# Designing a nanobody against a Citrobacter TonB family protein

The target, a TonB family protein from Citrobacter: MESNQPKLLASAFPTYPYYAVANRIEGFVEVKYDIGSDGRISKVWIMKSEPQHLFDSSVISAMSKWRYEKDKPTRGMTKNIKFKLRHL

The starting nanobody, numbered sequentially rather than by an antibody scheme: QVQLQESGGGLVQAGGSLRLSCAASGSIFNIEYMGWYRQAPGKEREFVATISSGGSTNYADSVKGRFTISRDNAKNTVYLQMNSLKPEDTAVYYCAVLKADSRNDVILVFYWGQGTQVTVSS

A model of the two together, with the target as the first chain:
Amino acid sequence: MESNQPKLLASAFPTYPYYAVANRIEGFVEVKYDIGSDGRISKVWIMKSEPQHLFDSSVISAMSKWRYEKDKPTRGMTKNIKFKLRHL
Amino acid sequence: QVQLQESGGGLVQAGGSLRLSCAASGSIFNIEYMGWYRQAPGKEREFVATISSGGSTNYADSVKGRFTISRDNAKNTVYLQMNSLKPEDTAVYYCAVLKADSRNDVILVFYWGQGTQVTVSS
Repeated sequence: MESNQPKLLASAFPTYPYYAVANRIEGFVEVKYDIGSDGRISKVWIMKSEPQHLFDSSVISAMSKWRYEKDKPTRGMTKNIKFKLRHL
Repeated sequence: QVQLQESGGGLVQAGGSLRLSCAASGSIFNIEYMGWYRQAPGKEREFVATISSGGSTNYADSVKGRFTISRDNAKNTVYLQMNSLKPEDTAVYYCAVLKADSRNDVILVFYWGQGTQVTVSS
């Protein structure tokens, strides 16, 4: 069942870190985050990342640009952000 | 599946200009970033420039002020205007795209093509 969770209205996706592209590194970041009344993310926790630290800042930077519905503060949102490479 | 078609490479004298193009086709939904990487002989592939779907740009320090990235979202095409070219810019230039899927978790898939040669003679 869908909850009364705020809808994501505007987003930016993480860039793929340039070092990771050059060295063909894939990975993921699992985050927990809270959404404030202004529709901005108020807190972010890195719950797990592999490789450790490598993708974290790209994810946090992107999330700082996310905008949700206002007046629906929410705690404990979660996401897993996966980084994959494909050669054409 | 995504297809990437680079064009616009070639031989140019130092101080000259080139404009690279890359069109993405096939499975093109959710292309968030388009950009360019380059690789000189015997060196690692390095970042050149990227542009988000919203138009935000980022450049390697070595090309700032000389290169300009732009994109046409309707055509899923990215351009790199390269001015004041130096012999150090000689490399294979690879078009790159980053697809994002956020239905549940976020999945970012980076694709790059076969490249186009840029040669800058002194």

All structures and binding effects here are computed, not measured, and may be mistaken.

## CDR3 and the target's strand

Round 1 makes the swaps S102->F, N104->Y and V106->F in the binder's CDR3. S102 touches the target's F13, N104's backbone hydrogen-bonds to K79, and V106 meets F13 and I81 while pairing backbones with N80 and K82. Put simply, the trio is predicted to make the binder stick less tightly. No reliable pose emerges. The rings may crowd the loop, but none can be blamed individually.

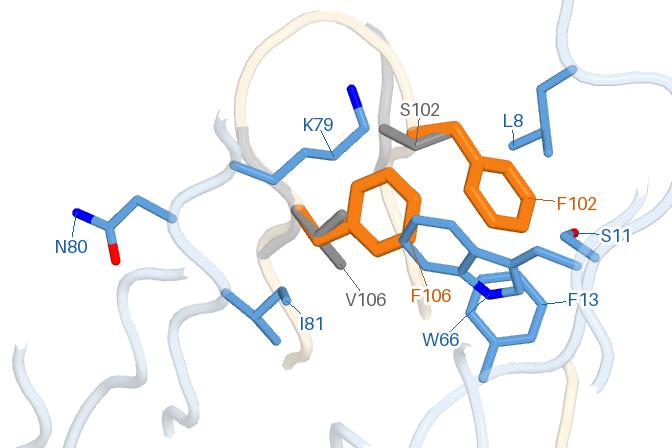
V106->F and S102->F near the target's F13, K79 and I81, with old side chains gray, new ones orange and target residues blue. In every panel, a dashed line is a polar contact in that particular model; some don't hold up in repeat predictions, and the text doesn't count them.

Round 2 tries D105->N, V109->P and Y111->E. The binder's D105 hydrogen-bonds to the target's N80 backbone, V109 lies against K84 and R86, and Y111 against R86 and L88. These swaps render the binder far weaker in the prediction, with no dependable pose. Proline is one suspect, since it lacks a backbone NH and fits poorly in a paired strand.

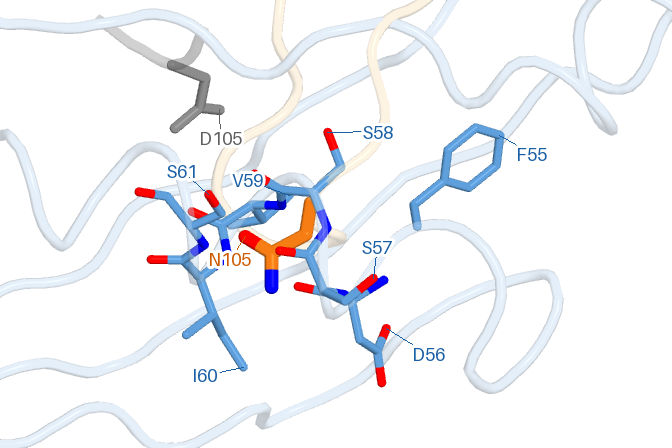
D105->N, with the variant laid onto the earlier pose and target residues F55 to S61 drawn.

Round 3 combines Y33->H in CDR1 with D105->F and L108->T. Y33 touches the target's F13 and T15, D105 sits at N80, and L108 nestles among F13, P14, I81 and F83. It seems, from the model, that this variant binds far less strongly than the starting design. Its placement is uncertain, though a small polar threonine plausibly suits that greasy patch poorly.

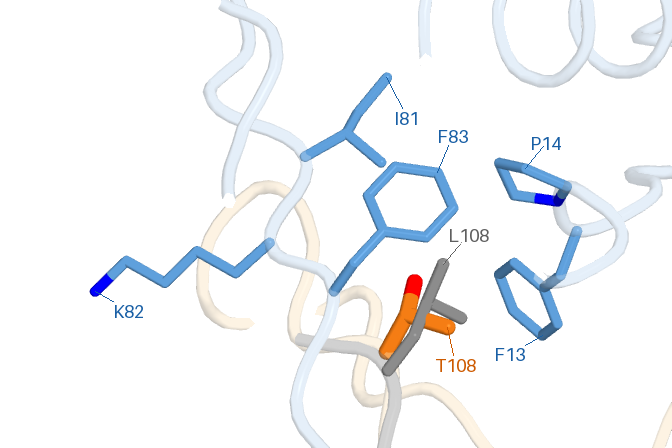
L108->T among the target's F13, P14, I81 and F83.

Round 4 tests V106->N and L108->V, where both old side chains touch the target's F13 and I81. The pair is predicted to leave binding about as before and is not kept. N106 hydrogen-bonds to the target's K79, V108 retains only P14 of its nonpolar partners, and backbone pairing with K82 and K84 survives. New polar contacts may offset the lost packing.

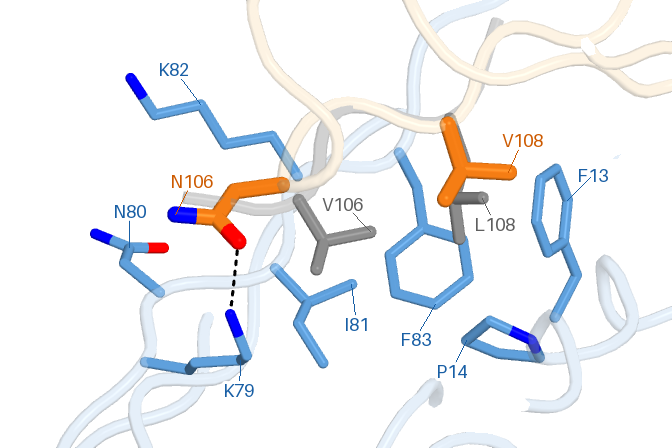
L108->V and V106->N beside the target's F13, P14 and K79 to F83.

Round 5 makes V109->T, where the binder's valine rests against the target's K84 and R86. The swap renders the binder stronger in the prediction, and this variant becomes the current lead. The contacts are unchanged and do not explain the gain. Threonine keeps valine's strand-friendly branching, and its hydroxyl may be more comfortable between charged neighbours.

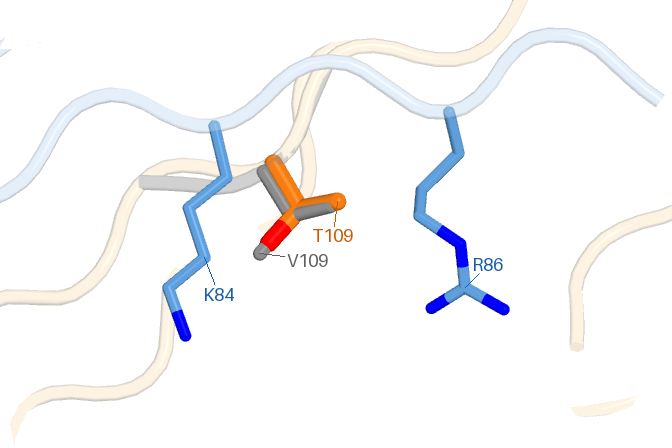
V109->T beside the target's K84 and R86.

## Around the target's Y16, Y18 and V21

Round 6 tries N58->D in CDR2, where the current lead's asparagine only grazes the target's Y18. It seems that this variant binds more strongly in the model, so it is carried forward. D58 hydrogen-bonds to Y18, probably benefiting from a carboxylate's strength as an acceptor for a tyrosine hydroxyl.

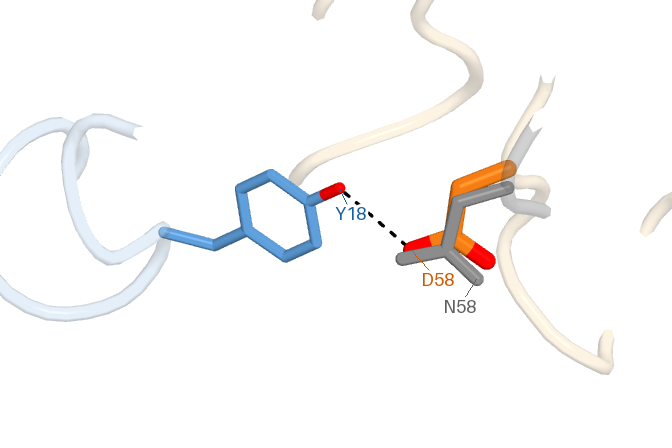
N58->D next to the target's Y18.

Round 7 makes L98->F at the start of CDR3, where leucine touches the target's Y16. Put simply, the swap is predicted to make the binder stick far less tightly. F98 still meets Y16, and some contacts appear elsewhere, but the binder's Y33 loses its hydrogen bond to the target's F13 backbone. The ring may lack room beside the binder's F110, which also leans on Y16.

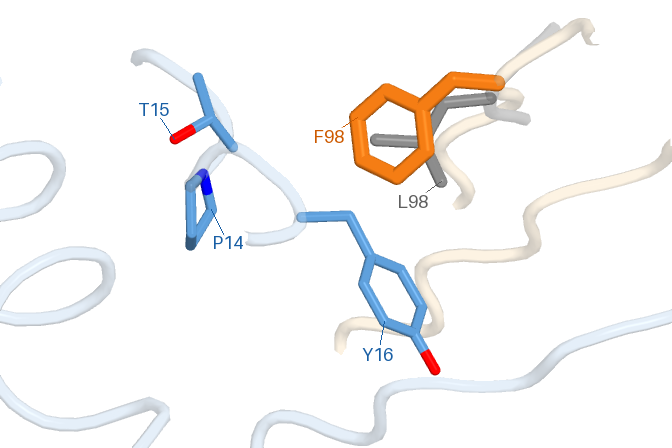
L98->F near the target's P14, T15 and Y16.

Round 8 tests F110->A. This binder ring covers the target's Y16, V21 and L85, and its backbone pairs with K84 and R86. The swap renders the binder far weaker by computation. A110 keeps the pairing but loses the side-chain contacts, and the binder's Y33 again loses its hydrogen bond. With leucine at 98 and 108, the vacated space probably stays empty.

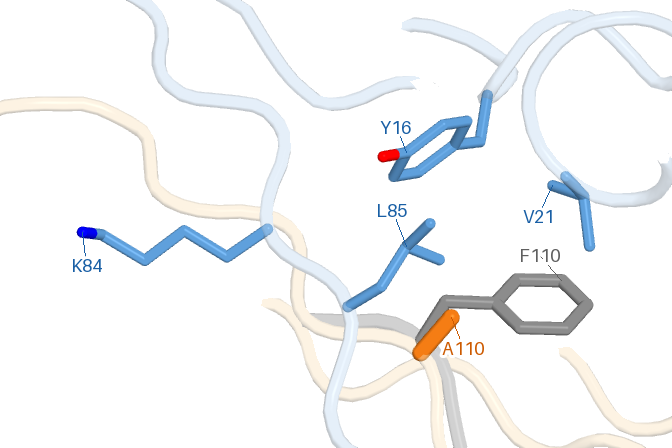
F110->A facing the target's Y16, V21 and L85.

Round 9 combines T50->W in CDR2 with A100->L and V106->L. T50 touches the target's Y18, A100 touches F13, and V106 meets F13, K79 and I81. It seems that this variant's predicted binding falls far below the current lead's. The pose shifts: W50 hardly reaches Y18, and L106 loses F13, I81 and its backbone bond to N80. The binder's D105 also loses a salt bridge to the target's K82. Together, the larger side chains probably push the binder out of place.

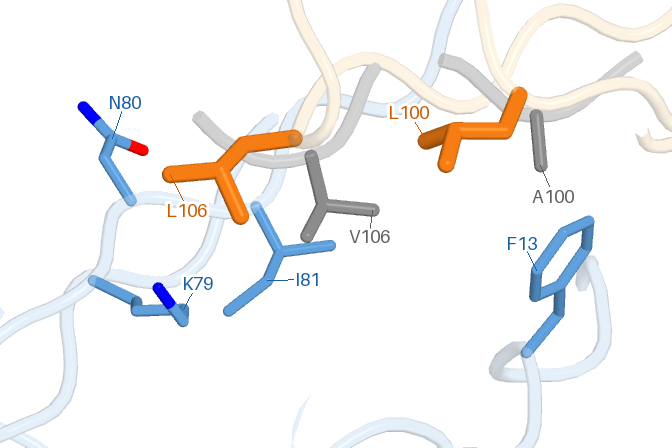
V106->L and A100->L near the target's F13, K79, N80 and I81.

## The hydrophobic centre

Round 10 makes L98->F, L108->I and F110->A together. In the current lead, L98 touches the target's Y16, L108 meets F13, P14 and F83, and F110 covers Y16, V21 and L85. Put simply, the combination is predicted to make the binder stick more tightly, and all three swaps are kept. F98 now reaches V21, I108 adds Y16, and A110 touches Y16 and L85. The binder's framework Y37 also gains the target's Y18 and A22.

L98->F and F110->A each score poorly alone, so the likely explanation is complementary packing: alanine frees space that the new ring and the isoleucine help fill.

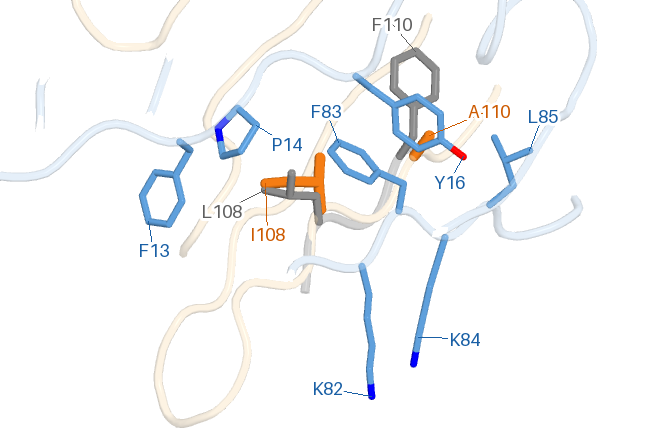
L108->I and F110->A among the target's F13, P14, Y16, F83 and L85.

Round 11 tries the reversal I108->L, where the binder's isoleucine touches the target's F13, P14, Y16 and F83. This renders predicted binding weaker than the current lead's. Leucine keeps Y16 and F83 but trades F13 and P14 for T15. Isoleucine therefore contributes in this repacked centre, probably because branching nearer the backbone fits the space better.

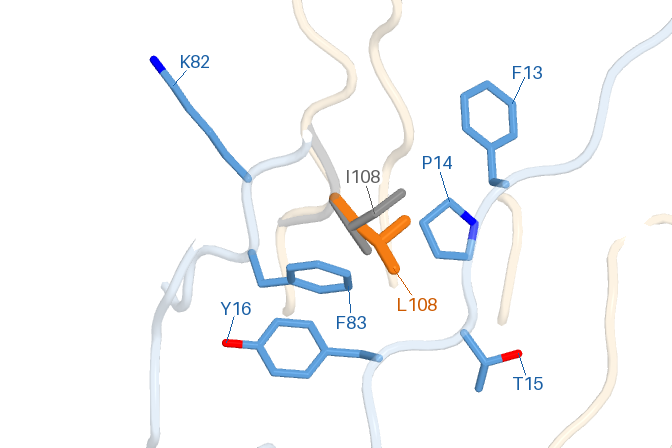
I108->L beside the target's F13 to Y16 and F83.

## The loop tip and its surroundings

Round 12 tests E32->Y in CDR1 with D105->E and I107->Q. E32 touches the target's F13, D105 meets N80 and forms a salt bridge with K82, and I107 lies along K82 and K84. It seems, computationally, that this variant binds less strongly than the current lead. Y32 adds a hydrogen bond to the P14 backbone, E105 keeps the bridge but leaves N80, and Q107 keeps both lysines. The binder's Y33 hydrogen bond and T50 contact with the target's Y18 disappear, which may outweigh the gains.

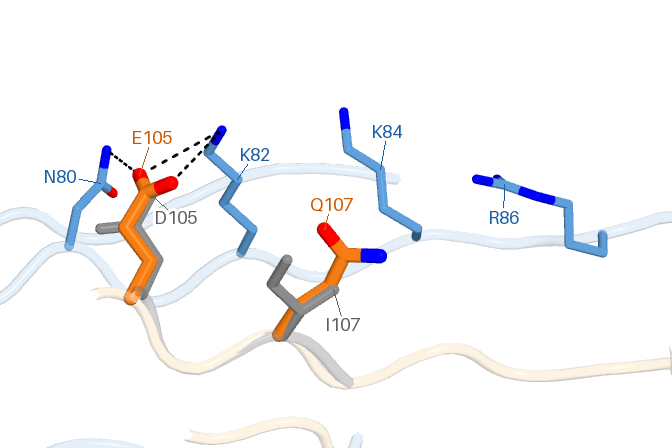
D105->E and I107->Q near the target's N80, K82 and K84.

Round 13 makes V106->Y, where the binder's valine touches the target's K79 and I81. Put simply, the swap is expected to loosen binding. Tyrosine keeps those neighbours and the backbone pairing, and adds F13 and W66, so the contacts do not explain the loss. Fitting the ring may carry a cost in strain or in burying its hydroxyl.

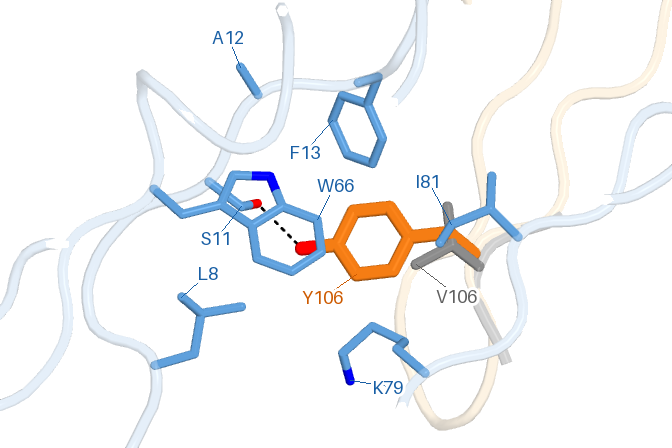
V106->Y near the target's F13, W66, K79 and I81.

Round 14 pairs R103->G with N104->D. The binder's R103 has no lasting target contact, and N104 only brushes the target's K79. The swaps render the binder stronger in the prediction and join the current lead. G103's backbone hydrogen-bonds to K79, D104 remains marginal, and the binder's I107 loses touch with the target's K82. Glycine may ease the turn, and removing a positive charge may help near the target's lysines.

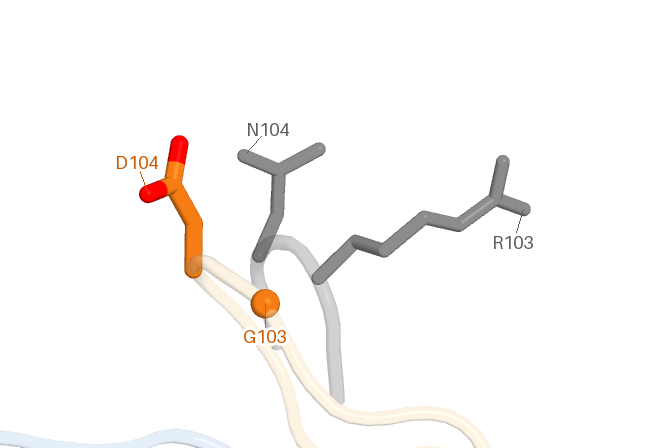
R103->G and N104->D, with no target residue close enough to be drawn.

## Across the centre and the rim

Round 15 tries F98->L and I108->L. The binder's F98 touches the target's Y16 and V21, while I108 meets F13, P14, Y16 and F83. It seems that this variant binds far less strongly than the current lead in the model. L98 loses V21 and L108 loses Y16. This recreates the centre from round 8, supporting the inference that A110 needs its neighbours to fill the gap.

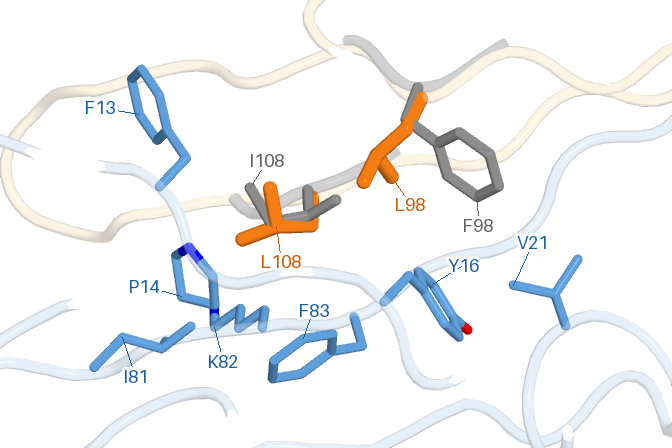
I108->L and F98->L around the target's F13, P14, Y16, V21 and F83.

Round 16 combines E32->Q, D58->N and I108->L. E32 touches the target's F13, D58 rests against and hydrogen-bonds to Y18, and I108 fills the centre. Put simply, these swaps are predicted to make the binder stick less tightly. Q32 keeps F13, N58 keeps only the hydrogen bond, and L108 again slips from F13 and P14 toward T15. Rounds 6 and 11 already favor D58 and I108, so the effect of Q32 remains unknown.

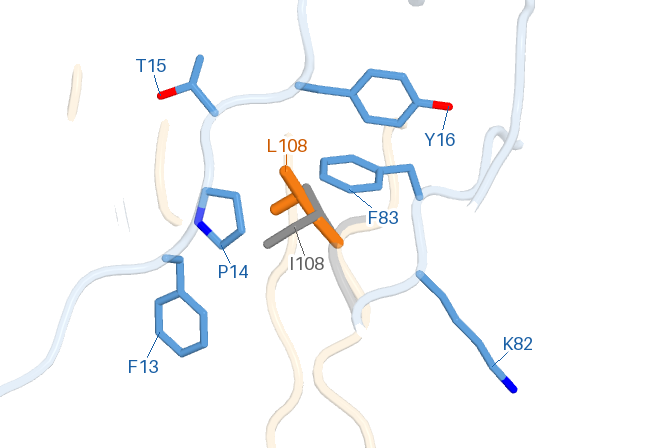
I108->L against the target's F13, P14, T15, Y16 and F83.

Round 17 makes D104->N, where the binder's aspartate scarcely reaches the target's K79. The swap renders predicted binding neither stronger nor weaker, and D104 stays. Asparagine is just as marginal, while the binder's I107 regains the target's K82. This suggests that R103->G supplies most of the gain in round 14.

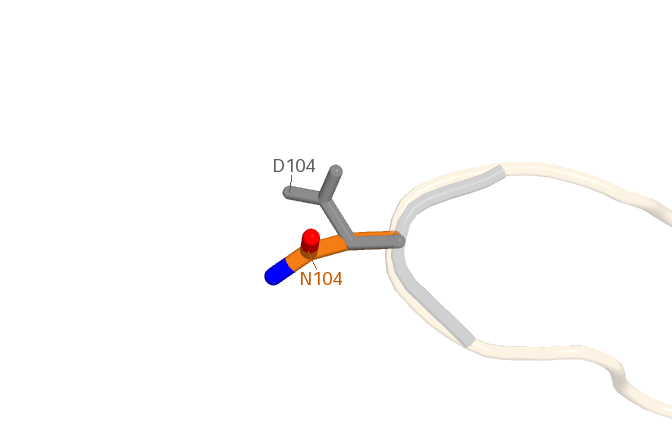
D104->N, with no target residue near enough to appear.

Round 18 tests T50->N and F98->M. The binder's T50 touches the target's Y18, and F98 touches Y16 and V21. It seems that this variant's modelled binding roughly matches the current lead's, and it is not adopted. N50 adds a hydrogen bond to Y18, and M98 retains both Y16 and V21. Reach may matter more than aromaticity at 98, although the two swaps could be offsetting each other.

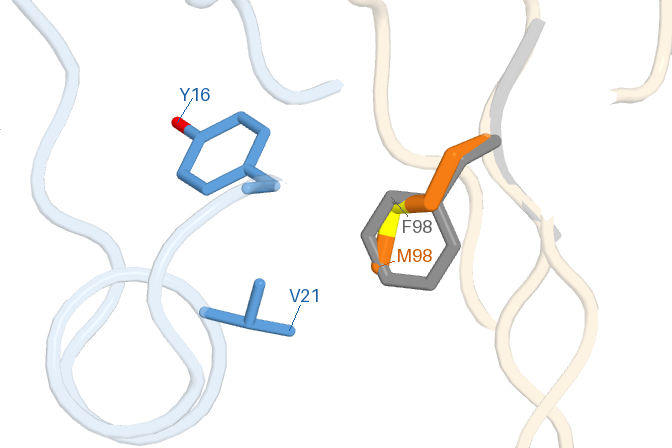
F98->M beside the target's Y16 and V21.

## What this target wants

The best design comes from round 14 and carries N58->D, L98->F, R103->G, N104->D, L108->I, V109->T and F110->A. It has a confidently modelled interface and is predicted to bind far better than the starting nanobody.

Its sequence: QVQLQESGGGLVQAGGSLRLSCAASGSIFNIEYMGWYRQAPGKEREFVATISSGGSTDYADSVKGRFTISRDNAKNTVYLQMNSLKPEDTAVYYCAVFKADSGDDVIITAYWGQGTQVTVSS

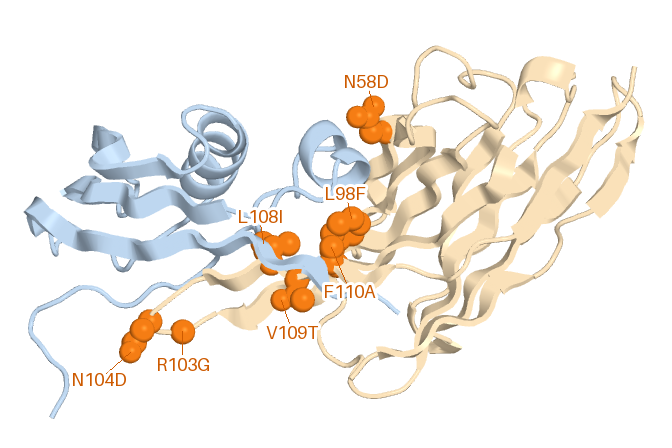
The final complex, with the target pale blue, the binder pale orange and side chains that differ from the start as orange spheres.

The predictions favor a CDR3 whose positions 106, 108 and 110 pair backbones with the target's strand from N80 to R86. They also favor a well-filled nonpolar centre against the target's F13, P14, Y16, V21, F83 and L85. Binder positions 98, 108 and 110 are best chosen together: phenylalanine (or perhaps methionine), isoleucine and alanine.

Around that centre, the models prefer aspartate at 58 for the target's Y18, threonine at 109 between K84 and R86, glycine at 103 and a compact residue at 106. The best design also retains Y33's hydrogen bond to the target's F13 backbone and D105's salt bridge to K82, while 104 accepts aspartate or asparagine.

The predictions discourage crowding or hollowing the centre and placing a ring at 106. From combined swaps only, they also caution against proline in the paired strand and enlarging several rim residues at once. Additional contacts alone do not ensure better predicted binding.